The target is the membrane-bound lysozyme inhibitor of c-type lysozyme from Acinetobacter.

Target sequence: MKIKLITLTLALSAASLANAHNHEQLISNDYQLFSPEITSKITEHKPVSLDFIASAISTPTQAVLKENLGETKNVVVISDAETWYYGVQITDQANQKCSVSFIFDRENGKLSTSADLVSFHPVECELAVAQKLEKKNN

Starting minibinder sequence: QRFSLAEIRLVLRQIRQEDLREFRQAIRRRRRENGLDADAPVGPQFLNEDEMEILYEFFPEPFEEFERAQ

Predicted complex (target, then binder):
């Protein structure tokens, strides 16, 4: 009994510690998308208005992104999904520098024509854009 | 809608990319079953009301944790 209880407690503690560590990684999933290794490669920030970037991500097709933001060399493939990274500086949001990720899922070898998820870093960028998108939909 | 778009985006930032991909695949399967366009974007601003409920059911803990922290 005591040995099994001690073993269960240690197993629960180890699982809880591993869970806490994994939870810290999950809570900072921005780090998975915007690790220092990735963000250090995003060295140019295109000056844009908040309205411009909010509009671009409302219809985030490959064509719209290439036309409005240009081609990017910062492309990462993870589990068959392709992520395009851009740097922008939002001139009417205190000149906030942002990193933007556009995730394109791949099905049957074909890359989606529209980004399936768009994420911003740091969180201030995400909030500003989300608030702008809500105002546009009103 | 239970959460604003900004709040939803904050919660999604806490979820592993692999889990988010699984959610997106579930949404595409449901759209196909219902005769809808599965190739349409599945980002949070594009989800209909039923799909938003699926999002909350898929990730109940992150949304509950967000509410608790407010």
């Amino acid at each position: 009994m005591k040995i099994k209880l001690i073993t269960l407690t240690l197993a629960l503690s180890a699982a809880s510690l591993a869970n806490a560590h994994n939870h810290e990684q999950l809570i900072s999933n921005d780090y998975q998308l915007f690790s220092p290794e990735i963000t250090s490669k995003i060295t140019e920030h295109k000056p844009v208005s908040l309205d411009f970037i909010a509009s671009a991500i409302s219809t985030p097709t490959q064509a719209v992104l290439k036309e409005n933001l240009g081609e990017t060399k910062n492309v990462v493939v993870i589990s068959d999904a392709e992520t395009w990274y851009y740097g922008v500086q939002i001139t009417d949001q205190a000149n906030q520098k942002c990193s933007v990720s556009f995730i394109f899922d791949r099905e049957n070898g074909k890359l989606s024509t529209s980004a399936d998820l768009v994420s911003f870093h740091p969180v201030e960028c995400e909030l500003a854009v989300a608030q702008k998108l809500e105002k546009k939909n009103n | 809608q239970r959460f604003s778009l900004a709040e939803i985006r904050l919660v999604l930032r806490q979820i592993r990319q692999e889990d988010l991909r699984e959610f997106r695949q579930a949404i595409r399967r449901r759209r196909r079953e219902n005769g809808l366009d599965a190739d349409a974007p599945v980002g949070p601003q594009f989800l209909n009301e039923d799909e938003m409920e699926i999002l909350y059911e898929f990730f109940p803990e992150p949304f509950e944790e967000f509410e608790r922290a407010q």

All structures and binding effects described here are predicted by computation, and none has been measured.

## Candidate 1: R9D and Q14I

The starting design is the first template. In its first helix, Arg9 forms a salt bridge with target Glu126 and a hydrogen bond to the backbone of target Val118, while Gln14 grazes target Leu26 and Asn29. R9D and Q14I are modeled together, and they appear to impair binding severely.

Ile14 rests against target Leu26, but Asp9 loses the arginine's polar links and brings a negative charge close to target Glu126. That repulsion is a likely contributor. Neither substitution is kept.

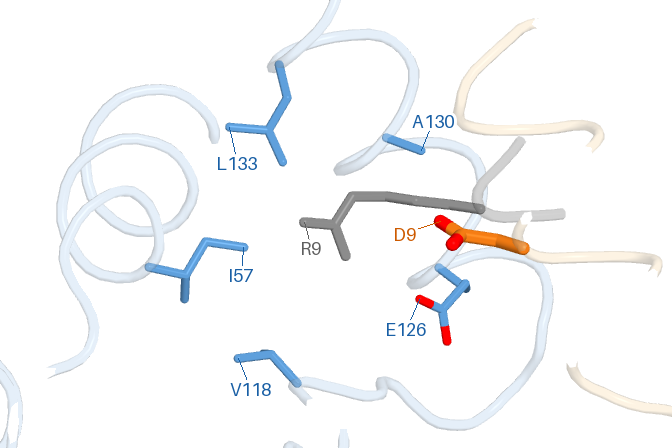
R9D near target Val118 and Glu126, with the old side chain in gray, the new one in orange and target residues in blue. Throughout, dashed lines are the polar contacts of just the one model drawn; the description keeps to bonds found in a majority of the models.

## Candidate 2: I15F and R16Q

In the loop after helix 1, the backbone of binder Ile15 hydrogen-bonds to target Asn29, and binder Arg16 brushes target Asn29 and Gln32. For I15F with R16Q, predicted binding is lower.

The binder shifts, leaving Phe15 without a lasting partner and Gln16 just within reach of target Gln32. The bulky ring may unsettle the loop, although its effect cannot be separated from that of R16Q. The template stands.

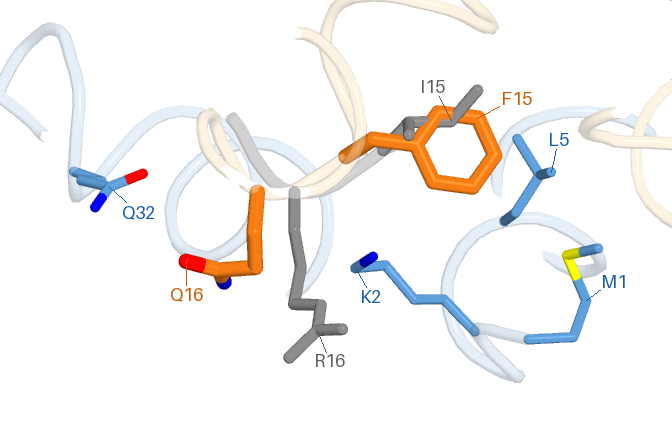
I15F and R16Q with target Met1, Lys2, Leu5 and Gln32, the old binder superposed on the new pose.

## Candidate 3: Q25K and A69S

Binder Gln25, in helix 2, and Ala69, in helix 4, have no persistent contact with the target. If Q25K and A69S are made, binding is expected to be better.

Lys25 lightly touches target Glu107, Ser69 stays free, and a shift lets binder Ser4 hydrogen-bond to target Glu134. Extra positive charge near an acidic surface may help, but these sparse contacts explain little. This candidate becomes the template.

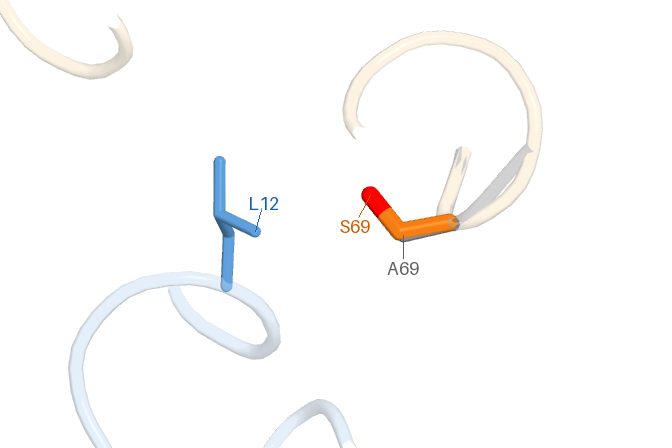
A69S with target Leu12, the old binder superposed on the new pose.

## Candidate 4: R24I and R28M

On binder helix 2, Arg24 pairs with target Asp105 and lies against Asp116, while Arg28 forms salt bridges with target Asp105, Glu107 and Asp116. With R24I and R28M, the computed affinity of the binder for the target falls.

Both new side chains leave this acidic patch, Ile24 for target Leu127, Ala130 and Gln131, and Met28 for target Gln131 and Glu134. Nonpolar groups cannot balance carboxylate charges, which probably explains the move. The pair is discarded.

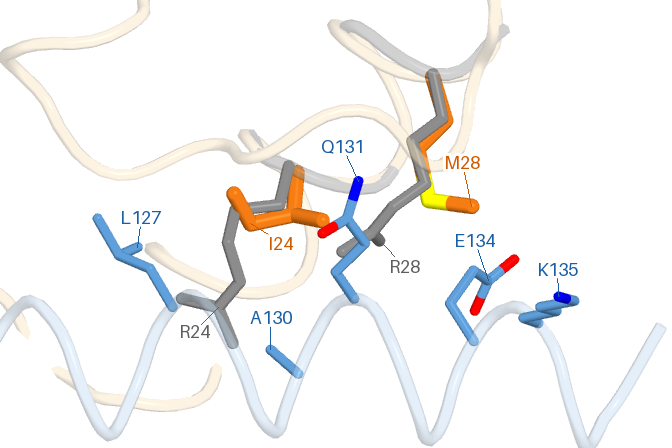
R24I and R28M with target Leu127, Ala130, Gln131 and Glu134, the old binder superposed on the new pose.

## Candidate 5: R24E and R28V

The same binder arginines, which face target Asp105, Glu107 and Asp116, now become glutamate and valine. Adding R24E and R28V to the binder should, by prediction, make binding much weaker.

No reliable arrangement of the complex emerges, so new contacts cannot be assigned. Plausibly, valine removes an attraction while glutamate turns another into repulsion. The template is unchanged.

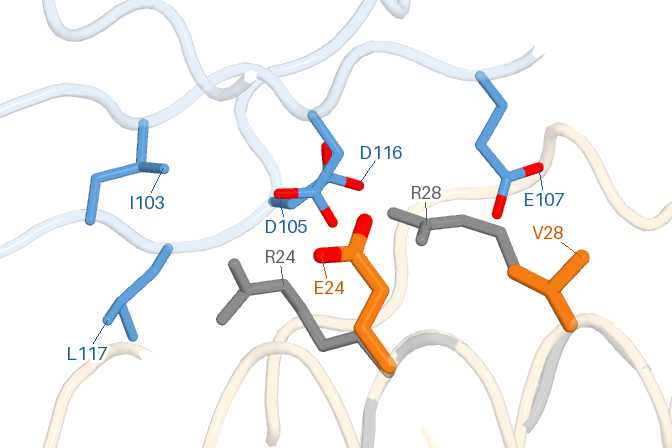
R24E and R28V superposed on the earlier design's pose, with target Asp105, Glu107 and Asp116.

## Candidate 6: Q17V and R28K

Binder Gln17 sits against target Gln32 and Leu33 at the start of helix 2, and binder Arg28 engages the acidic patch farther along. With Q17V and R28K, the modeled binder appears to bind the target less tightly.

Val17 keeps the same neighbors and adds a backbone hydrogen bond to target Gln32. Lys28, however, only skims target Glu107, and binder Pro41 leaves target Ser114. The missing salt bridges in this pose may be the cost, but lysine itself is not shown to be at fault. The template is retained.

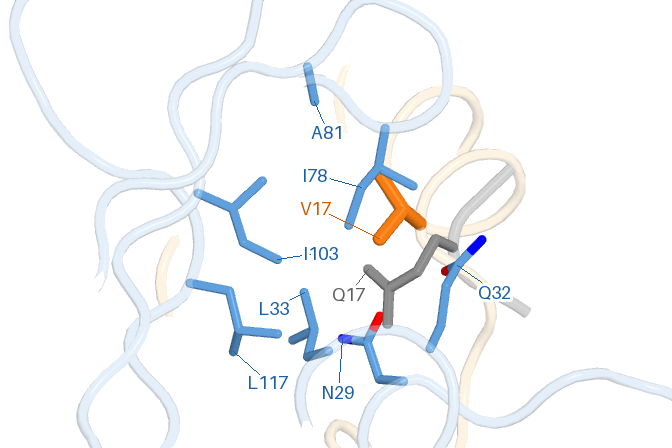
Q17V among target Asn29, Gln32, Leu33 and Ile78.

## Candidate 7: Q14L and P41H

Binder Gln14 makes only glancing contact with target Gln25 and Asn29, and Pro41, in a binder loop, rests on target Ser114. The modeled change is Q14L with P41H, and it appears to impair binding.

Leu14 remains peripheral, and His41 touches target Pro60 and Ser114. Meanwhile binder Phe46 loses target Pro60, and binder Ser4 loses its bond to target Glu134. The histidine may simply take over a neighbor's contact, though either substitution could be responsible. Both are dropped.

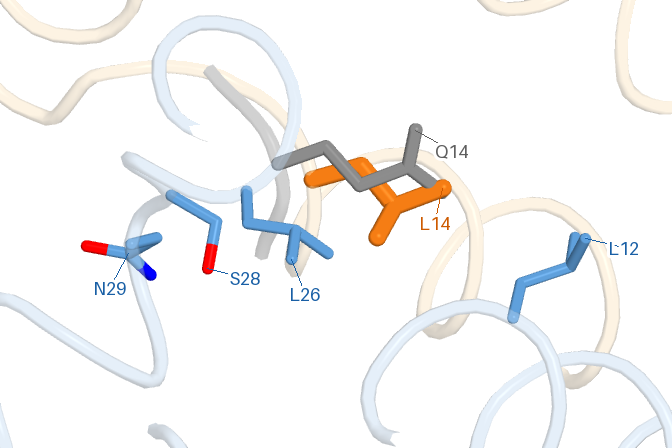
Q14L near target Leu26, Ser28 and Asn29.

## Candidate 8: Q1H and R13Q

Binder Gln1 has no regular partner. Arg13, in binder helix 1, forms salt bridges with target Asp30 and Glu126, hydrogen-bonds to the target's Phe120 backbone and lies against its Val123. For Q1H with R13Q, computed binding is much lower.

His1 is also unengaged. Gln13 touches target Phe34 and hydrogen-bonds to target Phe120 and Glu126, but a neutral amide forms no salt bridge. Hydrogen bonding alone seems a poor replacement for arginine's charge and reach. The template stays.

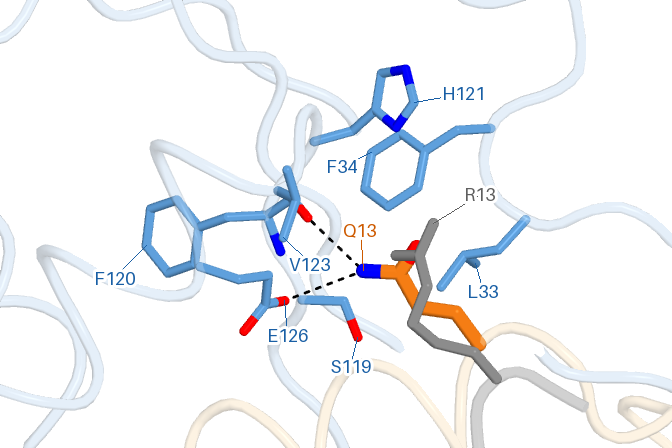
R13Q with target Phe34, Phe120, Val123 and Glu126.

## Candidate 9: R16F and E18N

Binder loop residue Arg16 brushes target Gln25 and Asn29, and Glu18, in binder helix 2, brushes target Gln32. If R16F and E18N are made, binding is predicted to be comparable.

Phe16 and Asn18 both settle against target Asp30, which loses its salbridge to binder Arg13, while the backbone of binder Val42 gains a hydrogen bond to target Asp116. Gains and losses may cancel. The substitutions are not carried forward.

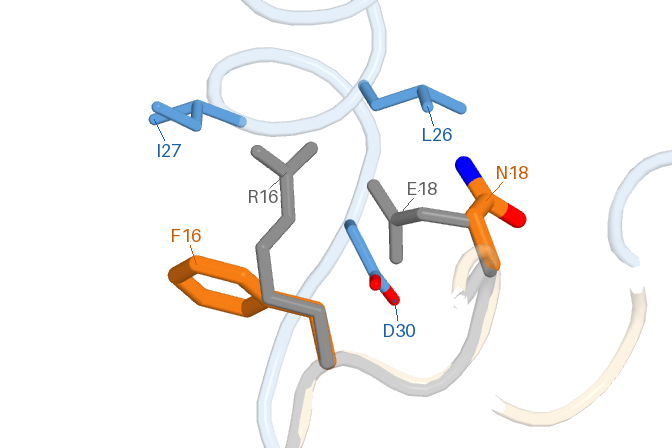
R16F and E18N with target Leu26, Ile27 and Asp30, the old binder superposed on the new pose.

## Candidate 10: R28S and Q45N

Binder Arg28 bridges to target Asp105, Glu107 and Asp116, whereas binder loop residue Gln45 scarcely meets target Ile57. With R28S and Q45N, predicted affinity falls sharply.

Ser28 holds no lasting contact, and Asn45 only grazes target Leu133. Binder Arg24 gains a salt bridge with target Asp116, evidently without making up the loss. Serine, short and uncharged, is probably ill suited to the acidic patch. The template is unchanged.

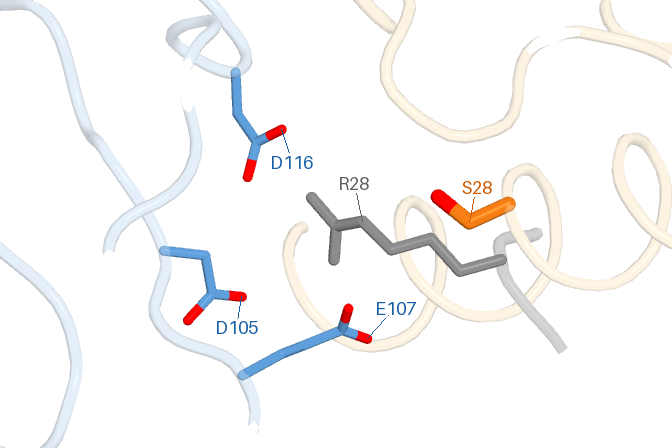
R28S with target Asp105, Glu107 and Asp116.

## Candidate 11: I15V and E65A

Binder Ile15 bonds to target Asn29 through its backbone, and Glu65, in binder helix 4, lightly touches target Leu17. Adding I15V and E65A is expected to make little difference to binding.

Val15 hydrogen-bonds to target Asn29, backbone to backbone, and Ala65 is free of the target. A main-chain contact can plausibly survive the exchange of one branched side chain for a smaller one. The existing template is kept.

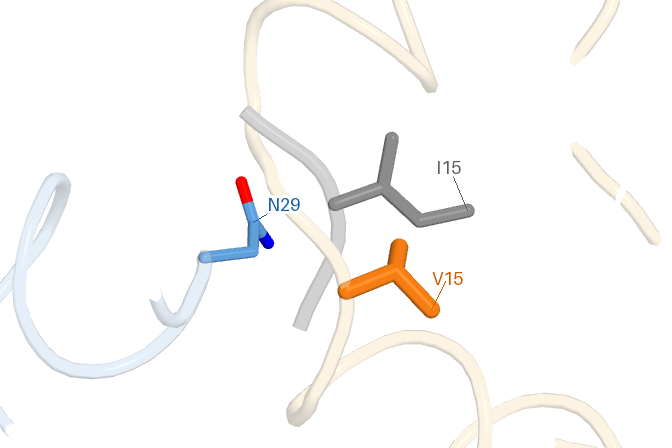
I15V beside target Asn29.

## Candidate 12: A6L and E7Y

In binder helix 1, the Ala6 backbone hydrogen-bonds to target Glu134, and Glu7 just reaches target Ile6. With A6L and E7Y, the binder is predicted to bind far less tightly.

Leu6 keeps that bond and meets target Leu127 and Ala130, while Tyr7 skims target Leu8. Nearby, binder Ser4 loses its bond to target Glu134, and binder Leu5 and Arg9 lose their packing against target Leu133 and Glu126, respectively. The added bulk may unseat the helix, costing more than the new contacts repay. Neither substitution is kept.

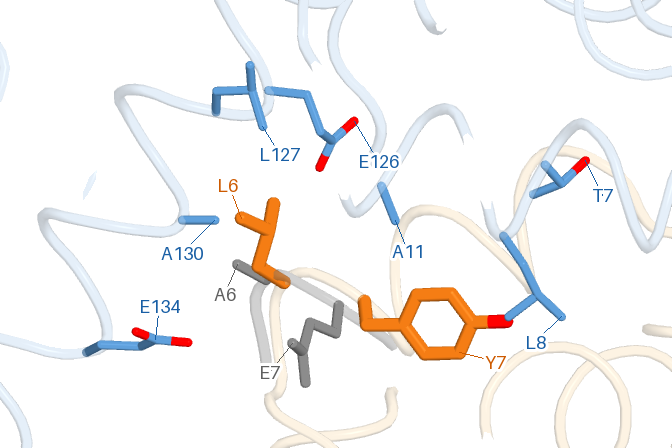
A6L and E7Y with target Leu8, Leu127, Ala130 and Glu134.

## Candidate 13: R28K and G43Q

Binder Arg28 spans the acidic patch, and Gly43, in a binder loop, shares a main-chain hydrogen bond with target Asp116. What is modeled here is R28K with G43Q, and it appears to enhance binding.

Lys28 keeps a salt bridge with target Asp116. Gln43 bonds to the backbone of target Ile57 and lies against target Val118, and the backbone of binder Val42 now bonds to target Asp116. Because R28K also occurs in the unfavorable candidate 6, glutamine's added reach is the likelier benefit, although it is not tested alone. Both substitutions enter the template.

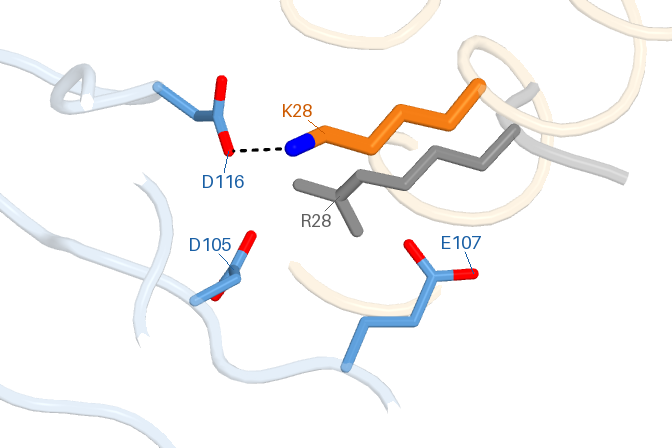
R28K with target Asp105, Glu107 and Asp116.

## Candidate 14: K28R and Q43R

Binder Lys28 pairs with target Asp116, and binder Gln43 engages target Ile57 and Val118. For K28R with Q43R, predicted binding is much lower.

Arg28 again bridges to target Asp105, Glu107 and Asp116, while Arg43 turns to target Ser58, Pro60 and Ser114. Binder Pro41 loses target Pro60, binder Arg13 loses target Val123, and binder Arg21 loses its salt bridge with target Asp80. Since earlier templates accommodate Arg28, suspicion falls on the long, charged Arg43, which may fit the loop's site poorly. The template stands.

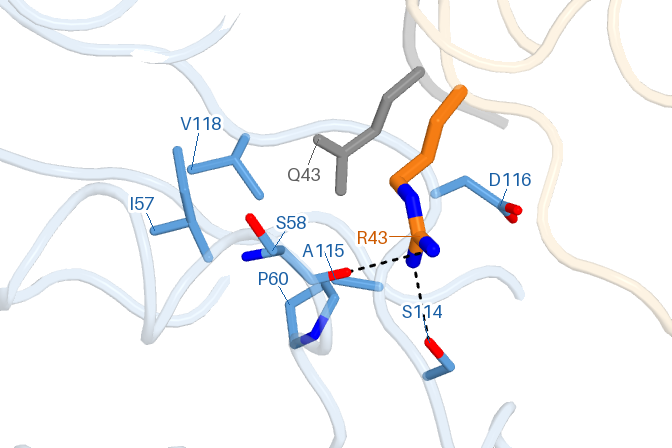
Q43R among target Ile57, Ser58, Pro60, Ser114 and Val118.

## Candidate 15: I15M and R24L

Binder Ile15 now only brushes target Asn29, while binder Arg24 still pairs with target Asp105 and rests on Asp116. If I15M and R24L are made, binding is expected to be far poorer.

The binder adopts a different pose, with Met15 unengaged and Leu24 against target Ala130 and Gln131. The resemblance to candidate 4 suggests that Arg24 helps hold helix 2 on the acidic patch. Both substitutions are discarded.

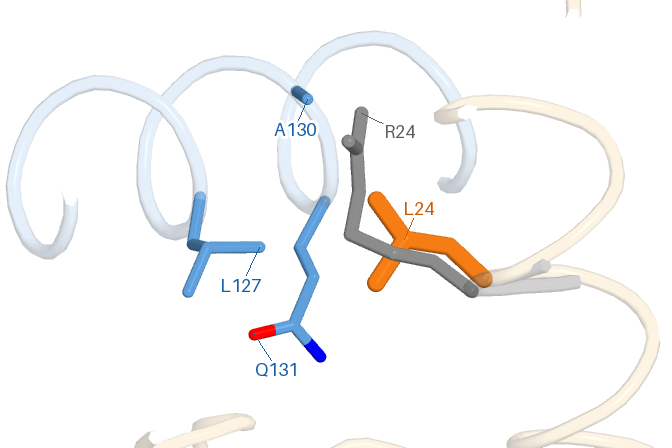
R24L with target Leu127, Ala130 and Gln131, the old binder superposed on the new pose.

## Candidate 16: F46H and F66L

Binder loop residue Phe46 lies against target Ser58, and Phe66, in binder helix 4, has no sustained target contact. With F46H and F66L, computed affinity rises.

His46 stays on target Ser58, and Leu66 remains off the interface. Elsewhere, binder Leu20 meets target Leu117, binder Arg21 bonds to the backbone of target Ser79, and binder Lys28 adds a salt bridge with target Asp105. A smaller, more polar ring may suit the serine, but the gain could arise indirectly from either substitution. Both are kept.

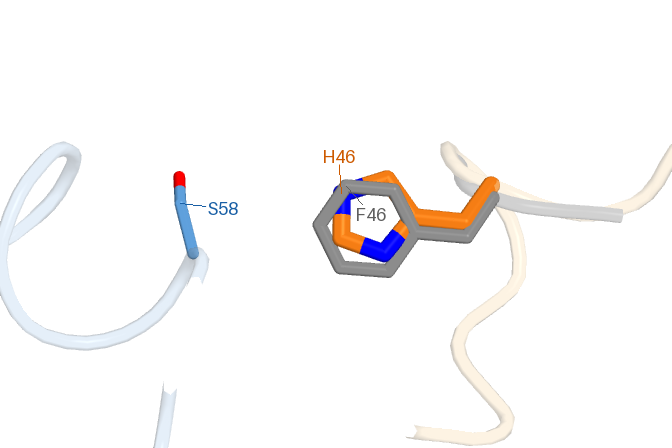
F46H beside target Ser58.

## The resulting design

Candidate 16 is the best design overall and is predicted to bind far better than the start. It carries Q25K, R28K, G43Q, F46H, F66L and A69S.

Final sequence: QRFSLAEIRLVLRQIRQEDLREFRKAIKRRRRENGLDADAPVQPQHLNEDEMEILYEFFPEPFEELERSQ

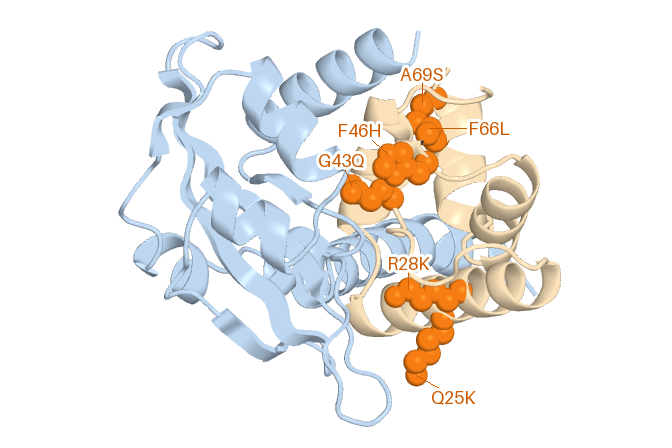
The final complex, with the target in pale blue, the binder in pale orange and side chains that differ from the start as orange spheres.

The predictions favor a binder that brings long, positively charged side chains to the target's acidic surfaces. On helix 1, Arg9 and Arg13 converge on target Glu126 and bond to the neighboring target backbone, flanked by the nonpolar Leu5 and Leu10. On helix 2, Arg24 and a lysine or arginine at position 28 face target Asp105 and Asp116, while binder Arg21 and Arg32 pair with target Asp80 and Glu107, respectively. In the binder's following loop, the favored arrangement has Pro41, backbone bonds from Val42, a neutral glutamine at position 43 and histidine at 46.

Because substitutions come in pairs, these preferences are inferences. The predictions disfavor designs that remove or reverse the charge at binder positions 9, 13, 24 or 28, add bulk at 6 and 7, or place arginine at 43. At position 15, isoleucine or valine is a safer choice than phenylalanine or methionine. New hydrophobic contacts appear to be worth little when they displace the binder from its charged partners.